# Fitting a nanobody to an acidic patch on a winged-helix regulator

A phenylalanine flanked by leucine and glutamate marks the site where a nanobody meets its target, a winged helix-turn-helix transcriptional regulator from a Clostridiaceae bacterium.

Target sequence: MENTKDKYDIEIYADVLKVLGNKTRLSIVKILDRSESCVCYFTELFEMSQSAISQHMQRLKDIELIKEDPRKQWVFYTLDKDSIYYPFVKSIIDQVPDDIFDVDEIASFMEERCC

Starting nanobody sequence: QVQLQESGGGLVQAGGSLRLSCAKSGRTLGFPVRGWFRQAPGKEREFVAAIRWKSGSTNYADSVKGRFTILRDKGMNTAYLQMNSLEPEDTAVYYCAAGVWLSSDEDDYFFWGQGTQVTVSS

Structure prediction before any mutation:
Amino acid sequence: MENTKDKYDIEIYADVLKVLGNKTRLSIVKILDRSESCVCYFTELFEMSQSAISQHMQRLKDIELIKEDPRKQWVFYTLDKDSIYYPFVKSIIDQVPDDIFDVDEIASFMEERCC
Amino acid sequence: QVQLQESGGGLVQAGGSLRLSCAKSGRTLGFPVRGWFRQAPGKEREFVAAIRWKSGSTNYADSVKGRFTILRDKGMNTAYLQMNSLEPEDTAVYYCAAGVWLSSDEDDYFFWGQGTQVTVSS
Repeated sequence: MENTKDKYDIEIYADVLKVLGNKTRLSIVKILDRSESCVCYFTELFEMSQSAISQHMQRLKDIELIKEDPRKQWVFYTLDKDSIYYPFVKSIIDQVPDDIFDVDEIASFMEERCC
Repeated sequence: QVQLQESGGGLVQAGGSLRLSCAKSGRTLGFPVRGWFRQAPGKEREFVAAIRWKSGSTNYADSVKGRFTILRDKGMNTAYLQMNSLEPEDTAVYYCAAGVWLSSDEDDYFFWGQGTQVTVSS
């Protein structure tokens, strides 16, 4: 049973803003709001190593913004819409432009590379 | 690997025009941003213009606003830099680059072409 107030806990919001205060992590959260994805998509999109992307994913997991869905040899990620932080995160990412990704392209990449 | 191929550089008189092309080939995953940078002899590489591929939104360096136009042709997977009212100060090697964010910071661009020389004579 969660003890969640309607009013703001300034430390929680500050922590969420710190995690989202990075171009890569903000982009990841925006993408995951629209489509599930795996590390390999992000490594290709951002031209980063798997370990670098995994560190970003861990930061997002630690603050309960994303969740894992292991499938065979791959781990898929989604935005955690049951998180107590989700309404705040949603209010932020709704203002982030949609045009840094294409949902159909992500789905095609997942089928070709991550399935 | 992504490959970027610039073309269209050359010698032009001051006041003239030139159009650079940047074709992208390679892997299927596209980068959402294409940009142009330039480097004059003895100077640091500087931002010129960038375009967000999907929306067509643009960003220009102040020094080229009103004279240069960045365009894209999604079907040809090609970005263009239309350069008008050229000045001797525009003489540089022009580089095409690809990245994720509409940015003037060269560190936000992950792939680069070989560059094409533009020389503006007085």

All structures and outcomes described here are computed, and none is measured. Numbering runs sequentially along each chain, without an antibody scheme, and substitutions always belong to the binder.

That phenylalanine, Phe46, forms a hydrophobic patch with the target's Leu45 and Ile100, bordered by acidic Glu44, Glu47, Asp99, Asp102 and Glu105. The nanobody approaches with three loops, CDR1, CDR2 and CDR3. Each candidate is built on the best design so far and compared with it.

## The Phe46 patch and its borders

The first candidate is Trp101Leu/Phe110Tyr, in CDR3. The binder's Trp101 rests against target Lys23 and Phe46 and hydrogen-bonds to Ser27, while its Phe110 covers target Phe46 and Glu47. With these substitutions in place, the binder is predicted to fall far short of the starting design. No reliable complex emerges. Leucine lacks tryptophan's broad ring and hydrogen-bond donor, a plausible cost, although the added hydroxyl at position 110 could also contribute.

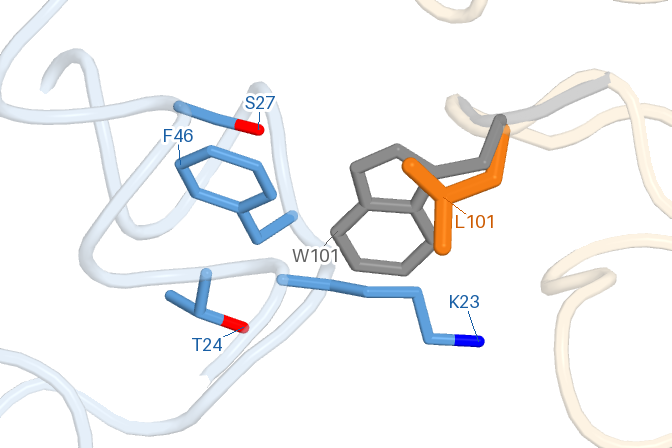
Trp101Leu is laid onto the earlier design's pose, with the old side chain gray, the new one orange, and target Lys23, Thr24, Ser27 and Phe46 blue. The close-ups each come from a single predicted structure, whose polar contacts are dashed; only those that persist from model to model count as bonds in the text.

Arg27Gln/Phe110Ile replaces the same CDR3 phenylalanine along with a CDR1 arginine that forms a salt bridge to target Glu44. For this variant, the modelled interface binds much worse. Its placement is uncertain, so the cause could be the lost charge, the exchange of a flat ring for a branched side chain, or both.

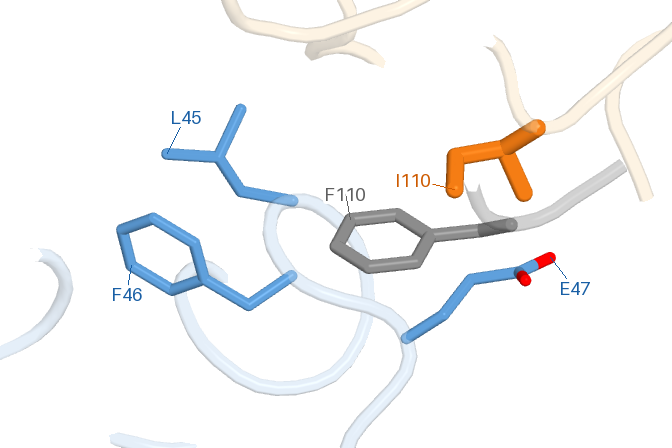
Phe110Ile is shown beside target Leu45, Phe46 and Glu47.

Arg52Ile/Ser55Tyr changes two CDR2 residues that hold target Asp99, the arginine by a salt bridge and the serine by a hydrogen bond. Predicted binding strength is far lower than for the starting design, and no dependable pose is found. Isoleucine cannot pair with a carboxylate, and tyrosine is probably too long to put its hydroxyl where serine does.

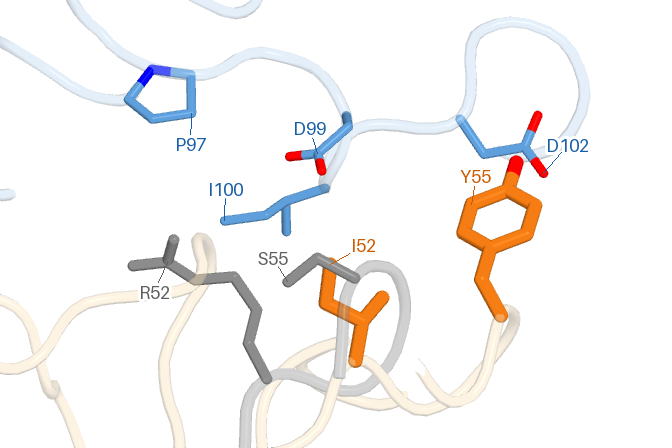
Arg52Ile/Ser55Tyr appears with target Pro97, Asp99, Ile100 and Asp102.

## The target stretch from Asp99 to Glu105

Phe31His/Lys54His also comes from the starting design. The binder's Phe31 only grazes target Glu44, Leu45 and Glu47, while its Lys54 lies against target Asp99 and hydrogen-bonds to the backbone of Phe101. The pair shifts predicted binding favorably and is carried forward. His31 remains peripheral, but His54 now rests on target Asp102. A ring may suit this stretch better than a flexible lysine, though neither substitution is tested alone.

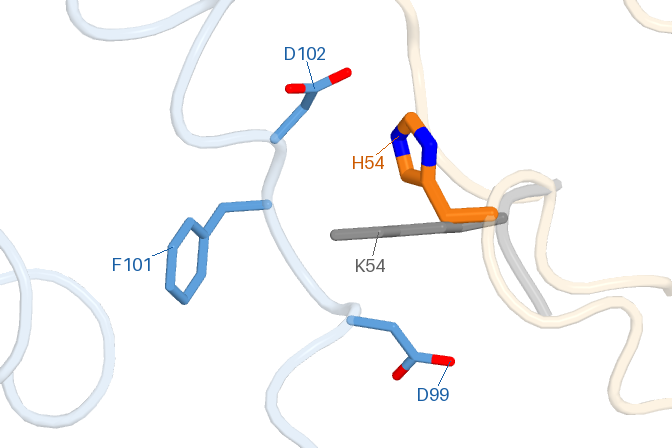
Lys54His is drawn with target Asp99, Phe101 and Asp102.

Next comes Gly30Pro/His54Tyr/Phe111Arg. Beforehand, the glycine backbone hydrogen-bonds to target Glu105, the histidine touches target Asp102, and the phenylalanine leans on target Glu47. With all three in place, the binder is predicted to outbind the best design so far, and it takes over that role.

Tyr54 spreads across target Asp99, Ile100, Phe101, Asp102 and Glu105, hydrogen-bonding to the last. Pro30 trades its backbone bond for packing against the same glutamate, and Arg111 forms a salt bridge to target Glu47. Broader coverage and better charge pairing probably outweigh the contacts lost by binder Leu29 and Val100.

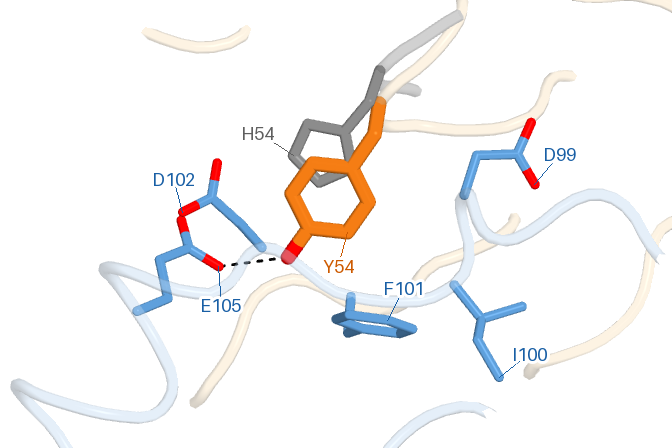
His54Tyr is shown along target Asp99, Ile100, Phe101, Asp102 and Glu105.

Ser55Glu/Arg111Phe replaces the serine bonded to target Asp99 and the arginine paired with target Glu47. The computed interface for this variant binds far worse. Glu55 brings a negative charge close to Asp99, Phe111 touches Glu47 without a salt bridge, and binder His31 loses a hydrogen bond to that glutamate. Repulsion and lost polar pairing are both likely costs.

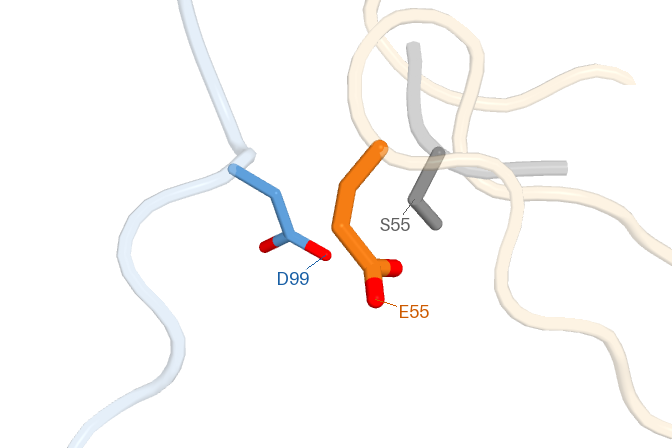
Ser55Glu appears next to target Asp99.

Pro32Lys/Tyr54Ser/Phe110Leu alters all three loops. The proline sits on target Leu45 and Ile100, the tyrosine spans the target's Asp99 to Glu105 stretch, and the phenylalanine covers target Phe46 and Glu47. Binding is predicted to be weaker than for the best design so far. Lys32 keeps the proline's partners and adds a salt bridge to Glu105, and Leu110 retains its neighbors, but Ser54 makes only a hydrogen bond to the Asp99 backbone. The new charge pair apparently cannot repay the lost aromatic surface.

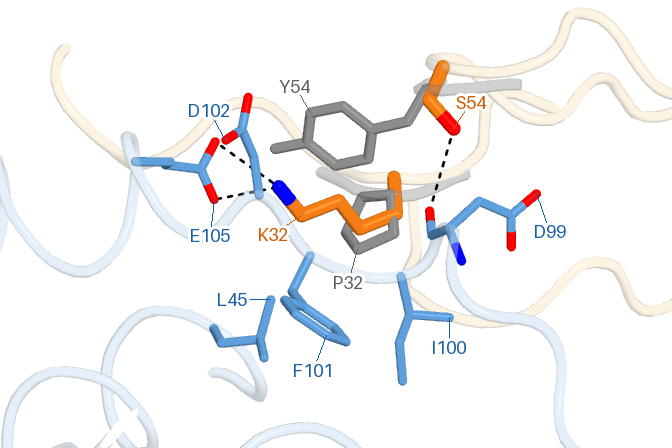
Tyr54Ser/Pro32Lys is shown with target Leu45, Asp99 through Asp102, and Glu105.

Pro32Ala/Tyr54Phe/Trp101Arg trims that same proline, removes the hydroxyl bonded to target Glu105, and replaces the tryptophan lying among target Lys23, Thr24, Ser27 and Phe46. Together they shift predicted binding sharply for the worse, leaving no trustworthy pose. An arginine near target Lys23 could be repelled, but its effect cannot be separated from the other two.

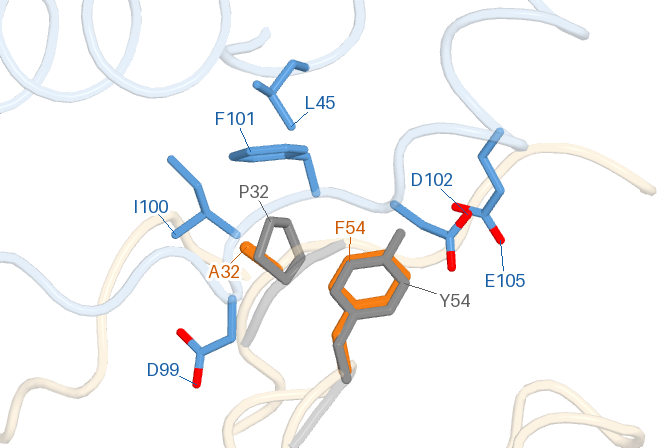
Tyr54Phe/Pro32Ala is laid onto the earlier design's pose near target Leu45, Asp99 through Asp102, and Glu105.

## The rim at target Glu44 and Glu47

Arg27Glu/Leu29Gln/Val100Leu starts from an arginine that here merely brushes target Glu112, a leucine against target Tyr41, Glu44 and Phe109, and a valine against target Phe46 and Ile100. With these substitutions, the binder is expected to underperform the best design so far by a wide margin. The complex cannot be placed reliably. Possible causes include adding an acid beside an acidic surface, making a hydrophobic contact polar, and crowding the valine's space.

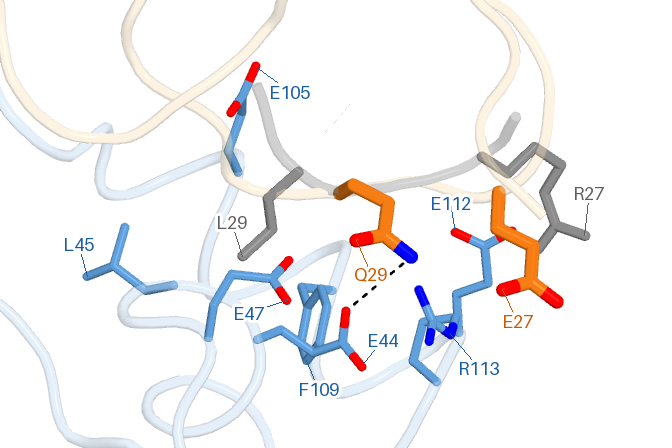
Leu29Gln/Arg27Glu is drawn among target Glu44, Leu45, Glu47, Glu105, Phe109, Glu112 and Arg113.

Leu102Tyr/Arg111His changes a CDR3 leucine with no persistent target contact and the arginine paired with target Glu47. For this variant, the modelled interface binds better, and both substitutions are kept. His111 lies against Glu47 and hydrogen-bonds to it, while Tyr102 finds no regular partner. A salt bridge thus seems unnecessary here, but the contacts do not explain the gain.

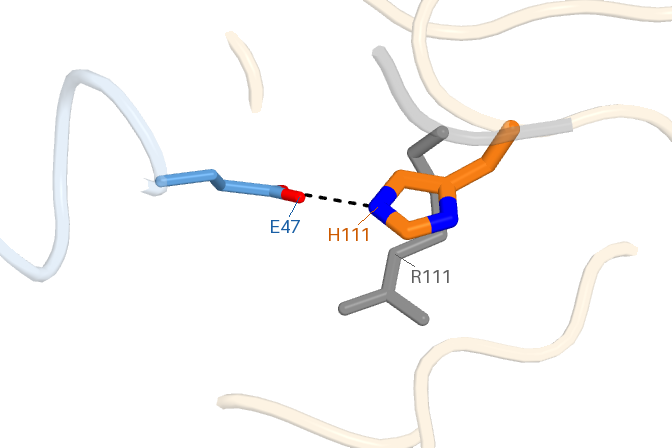
Arg111His is shown beside target Glu47.

Arg27Ile/His31Asn/Phe110Trp changes three neighbors of target Glu47. The arginine now forms a salt bridge to it and bonds to the target's Glu44 backbone, the histidine hydrogen-bonds to Glu47, and the phenylalanine covers it and Phe46. Predicted binding strength is far below that of the best design so far. Asn31 and Trp110 preserve their predecessors' contacts, whereas Ile27 holds nothing consistently, making the missing arginine the likeliest cause.

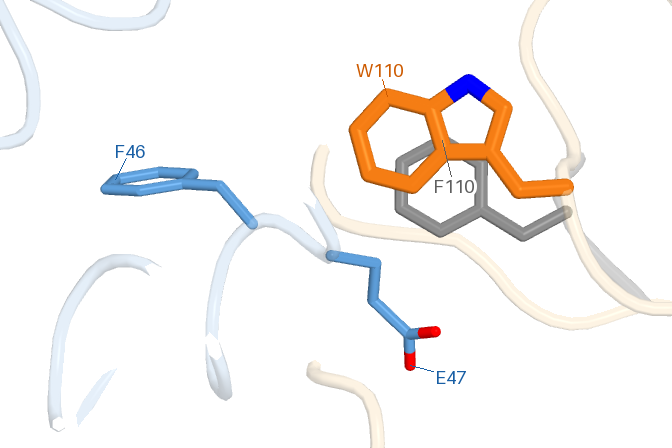
Phe110Trp appears with target Phe46 and Glu47.

Arg27Lys/Pro32Ala exchanges that arginine for another positive residue and shrinks the proline on target Leu45 and Ile100. Placed in the best design so far, the pair shifts computed binding unfavorably. Lys27 leaves Glu44 and Glu47, instead bonding through its backbone to target Arg113, and Ala32 no longer reaches Leu45. Charge alone may not replace arginine's branched hydrogen-bonding group, though the lost packing could matter too.

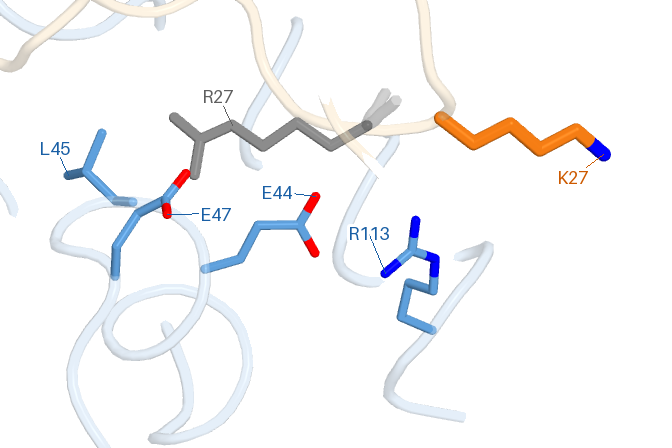
Arg27Lys is drawn with target Glu44, Leu45, Glu47 and Arg113.

## The hydrophobic center and the rings around it

Pro32Leu/Val100Met enlarges two central binder residues, the proline on target Leu45 and Ile100 and the valine on target Phe46 and Ile100. With both in place, the binder is predicted to trail far behind the best design so far. Leu32 keeps only target Ile100, and Met100 lies on target Leu45 and Phe46. Elsewhere, binder Arg27 loses target Glu44 and binder Tyr54 loses target Ile100, suggesting that central bulk displaces the surrounding contacts.

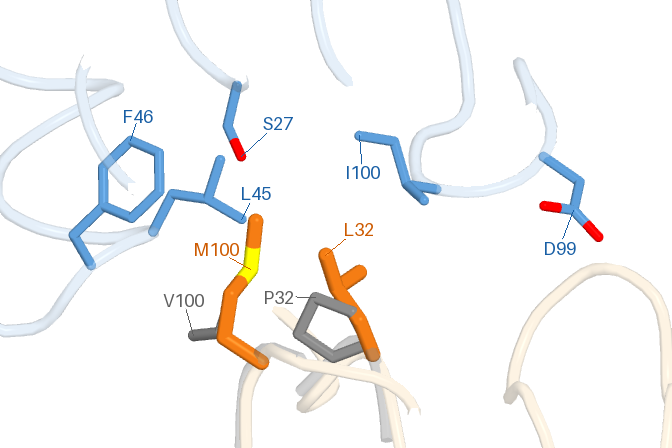
Val100Met/Pro32Leu is shown with target Ser27, Leu45, Phe46, Asp99 and Ile100.

Pro30Tyr/Tyr54Phe/Trp101Val replaces the proline and tyrosine that meet target Glu105, plus the tryptophan between target Lys23 and Phe46. This variant's interface is predicted to bind much worse, and no convincing pose results. Losing hydrogen bonds to target Glu105 and Ser27, along with most of the tryptophan's surface, is a reasonable explanation.

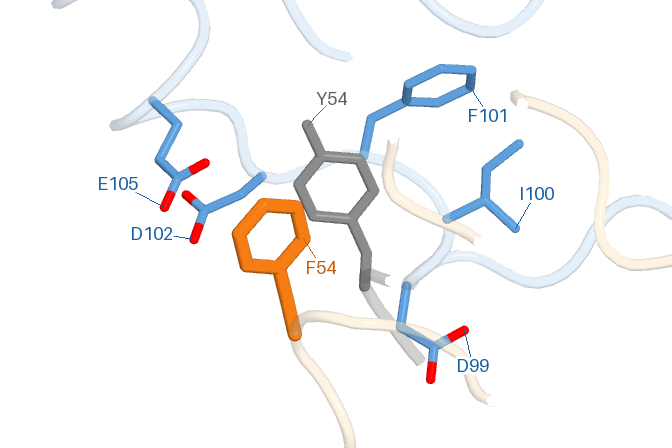
Tyr54Phe appears alongside target Asp99 through Asp102, and Glu105.

His31Phe/Phe110Trp replaces the histidine bonded to target Glu47 and the ring covering target Phe46 and Glu47. Computed binding strength is higher than for the best design so far, and the pair is carried forward. Phe31 rests on Glu47, and Trp110 offers a larger ring to the same partners as before. Binder Arg27 gains packing and a backbone bond at target Leu45, while the backbone of binder Thr28 bonds to target Glu44, so CDR1 may be seated more snugly. Phe110Trp also appeared in a losing candidate, which suggests that its companions caused that loss.

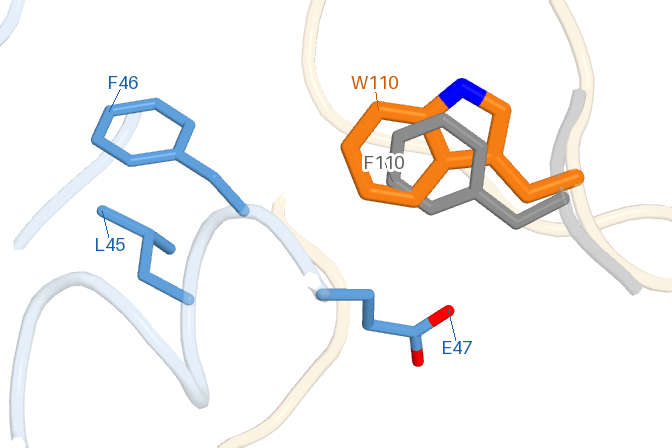
Phe110Trp is drawn beside target Leu45, Phe46 and Glu47.

Tyr54Lys/His111Phe restores two starting residues. The tyrosine covers target Ile100 through Asp102 and bonds to Glu105, while the histidine bonds to target Glu47. The reversal shifts predicted binding strongly downward. Lys54 bonds to the backbones of target Asp98 and Phe101 without the ring's packing, and Phe111 touches Glu47 without a hydrogen bond. These losses seem to outweigh a salt bridge gained between binder Asp108 and target Lys23.

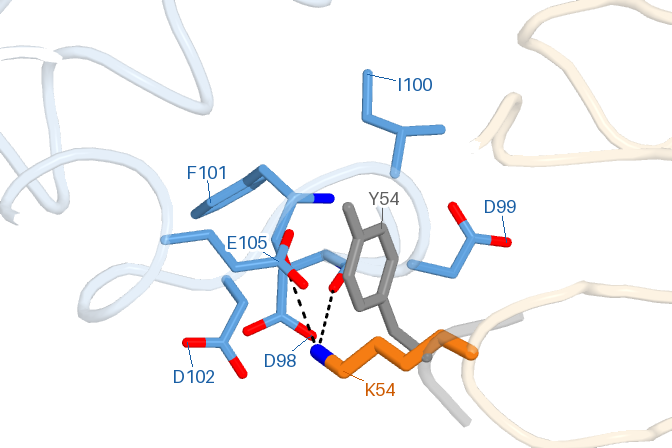
Tyr54Lys is shown with target Asp98 through Asp102, and Glu105.

Pro30Leu/Val100Ile changes the proline against target Glu105 and the valine against target Phe46 and Ile100. With this pair, the binder is expected to perform far worse than the best design so far. Leu30 bonds to Glu105 through its backbone, and the new isoleucine moves onto target Leu45. Binder Pro32 loses that leucine, and binder Thr28 and Leu29 lose their backbone bonds to target Glu44. Either a looser loop or the extra central carbon could unseat CDR1.

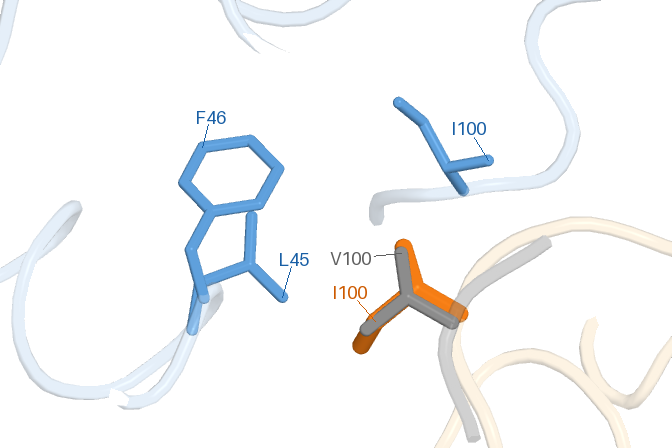
Val100Ile appears with target Leu45, Phe46 and Ile100.

Arg27Lys/Tyr54Arg/Asp108Thr replaces the arginine holding target Glu44, Leu45 and Glu47, the tyrosine bonded to target Glu105, and an aspartate that scarcely reaches target Lys23. Predicted binding is much weaker than for the best design so far. Arg54 forms a salt bridge to Glu105 and contacts target Ile100 and Phe101, but Lys27 merely rests on Glu44, and CDR1 again loses its backbone bonds there. A new salt bridge apparently does not offset a disrupted network.

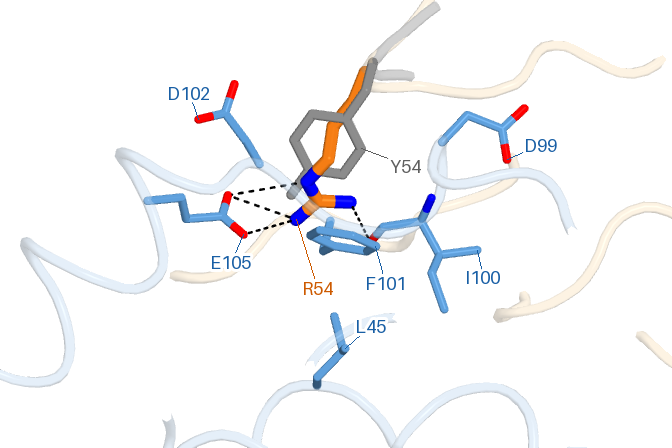
Tyr54Arg is drawn with target Leu45, Asp99 through Asp102, and Glu105.

## The interface as a whole

The best design overall comes from the His31Phe/Phe110Trp candidate and is predicted to bind far better than the start. With position 31 back at phenylalanine, its net substitutions are Gly30Pro/Lys54Tyr/Leu102Tyr/Phe110Trp/Phe111His.

Final nanobody sequence: QVQLQESGGGLVQAGGSLRLSCAKSGRTLPFPVRGWFRQAPGKEREFVAAIRWYSGSTNYADSVKGRFTILRDKGMNTAYLQMNSLEPEDTAVYYCAAGVWYSSDEDDYWHWGQGTQVTVSS

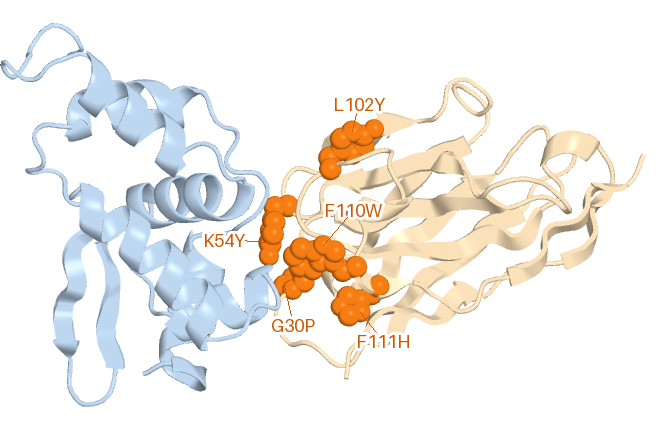
The final complex shows the target in pale blue and the binder in pale orange, with side chains that differ from the start as orange spheres.

The predictions favor broad rings around a compact center. The binder's Trp101 and Trp110 flank target Phe46, its Tyr54 covers the target's Ile100 loop and bonds to Glu105, and its small Pro32 and Val100 fit the hydrophobic patch. Binder Leu29, Pro30 and Phe31 extend the packing. On the acidic border, the favored partners are hydrogen-bond donors: Arg27 for target Glu47 and the neighboring backbone, His111 for Glu47 as well, and Arg52 for target Asp99, with a small serine at binder position 55.

Because substitutions come in groups, each preference is an inference. Within that limit, the predictions argue against replacing binder Trp101, Tyr54 or Arg27, enlarging positions 32 and 100, placing acids opposite the target's acids, or giving up aromatic packing to gain a salt bridge.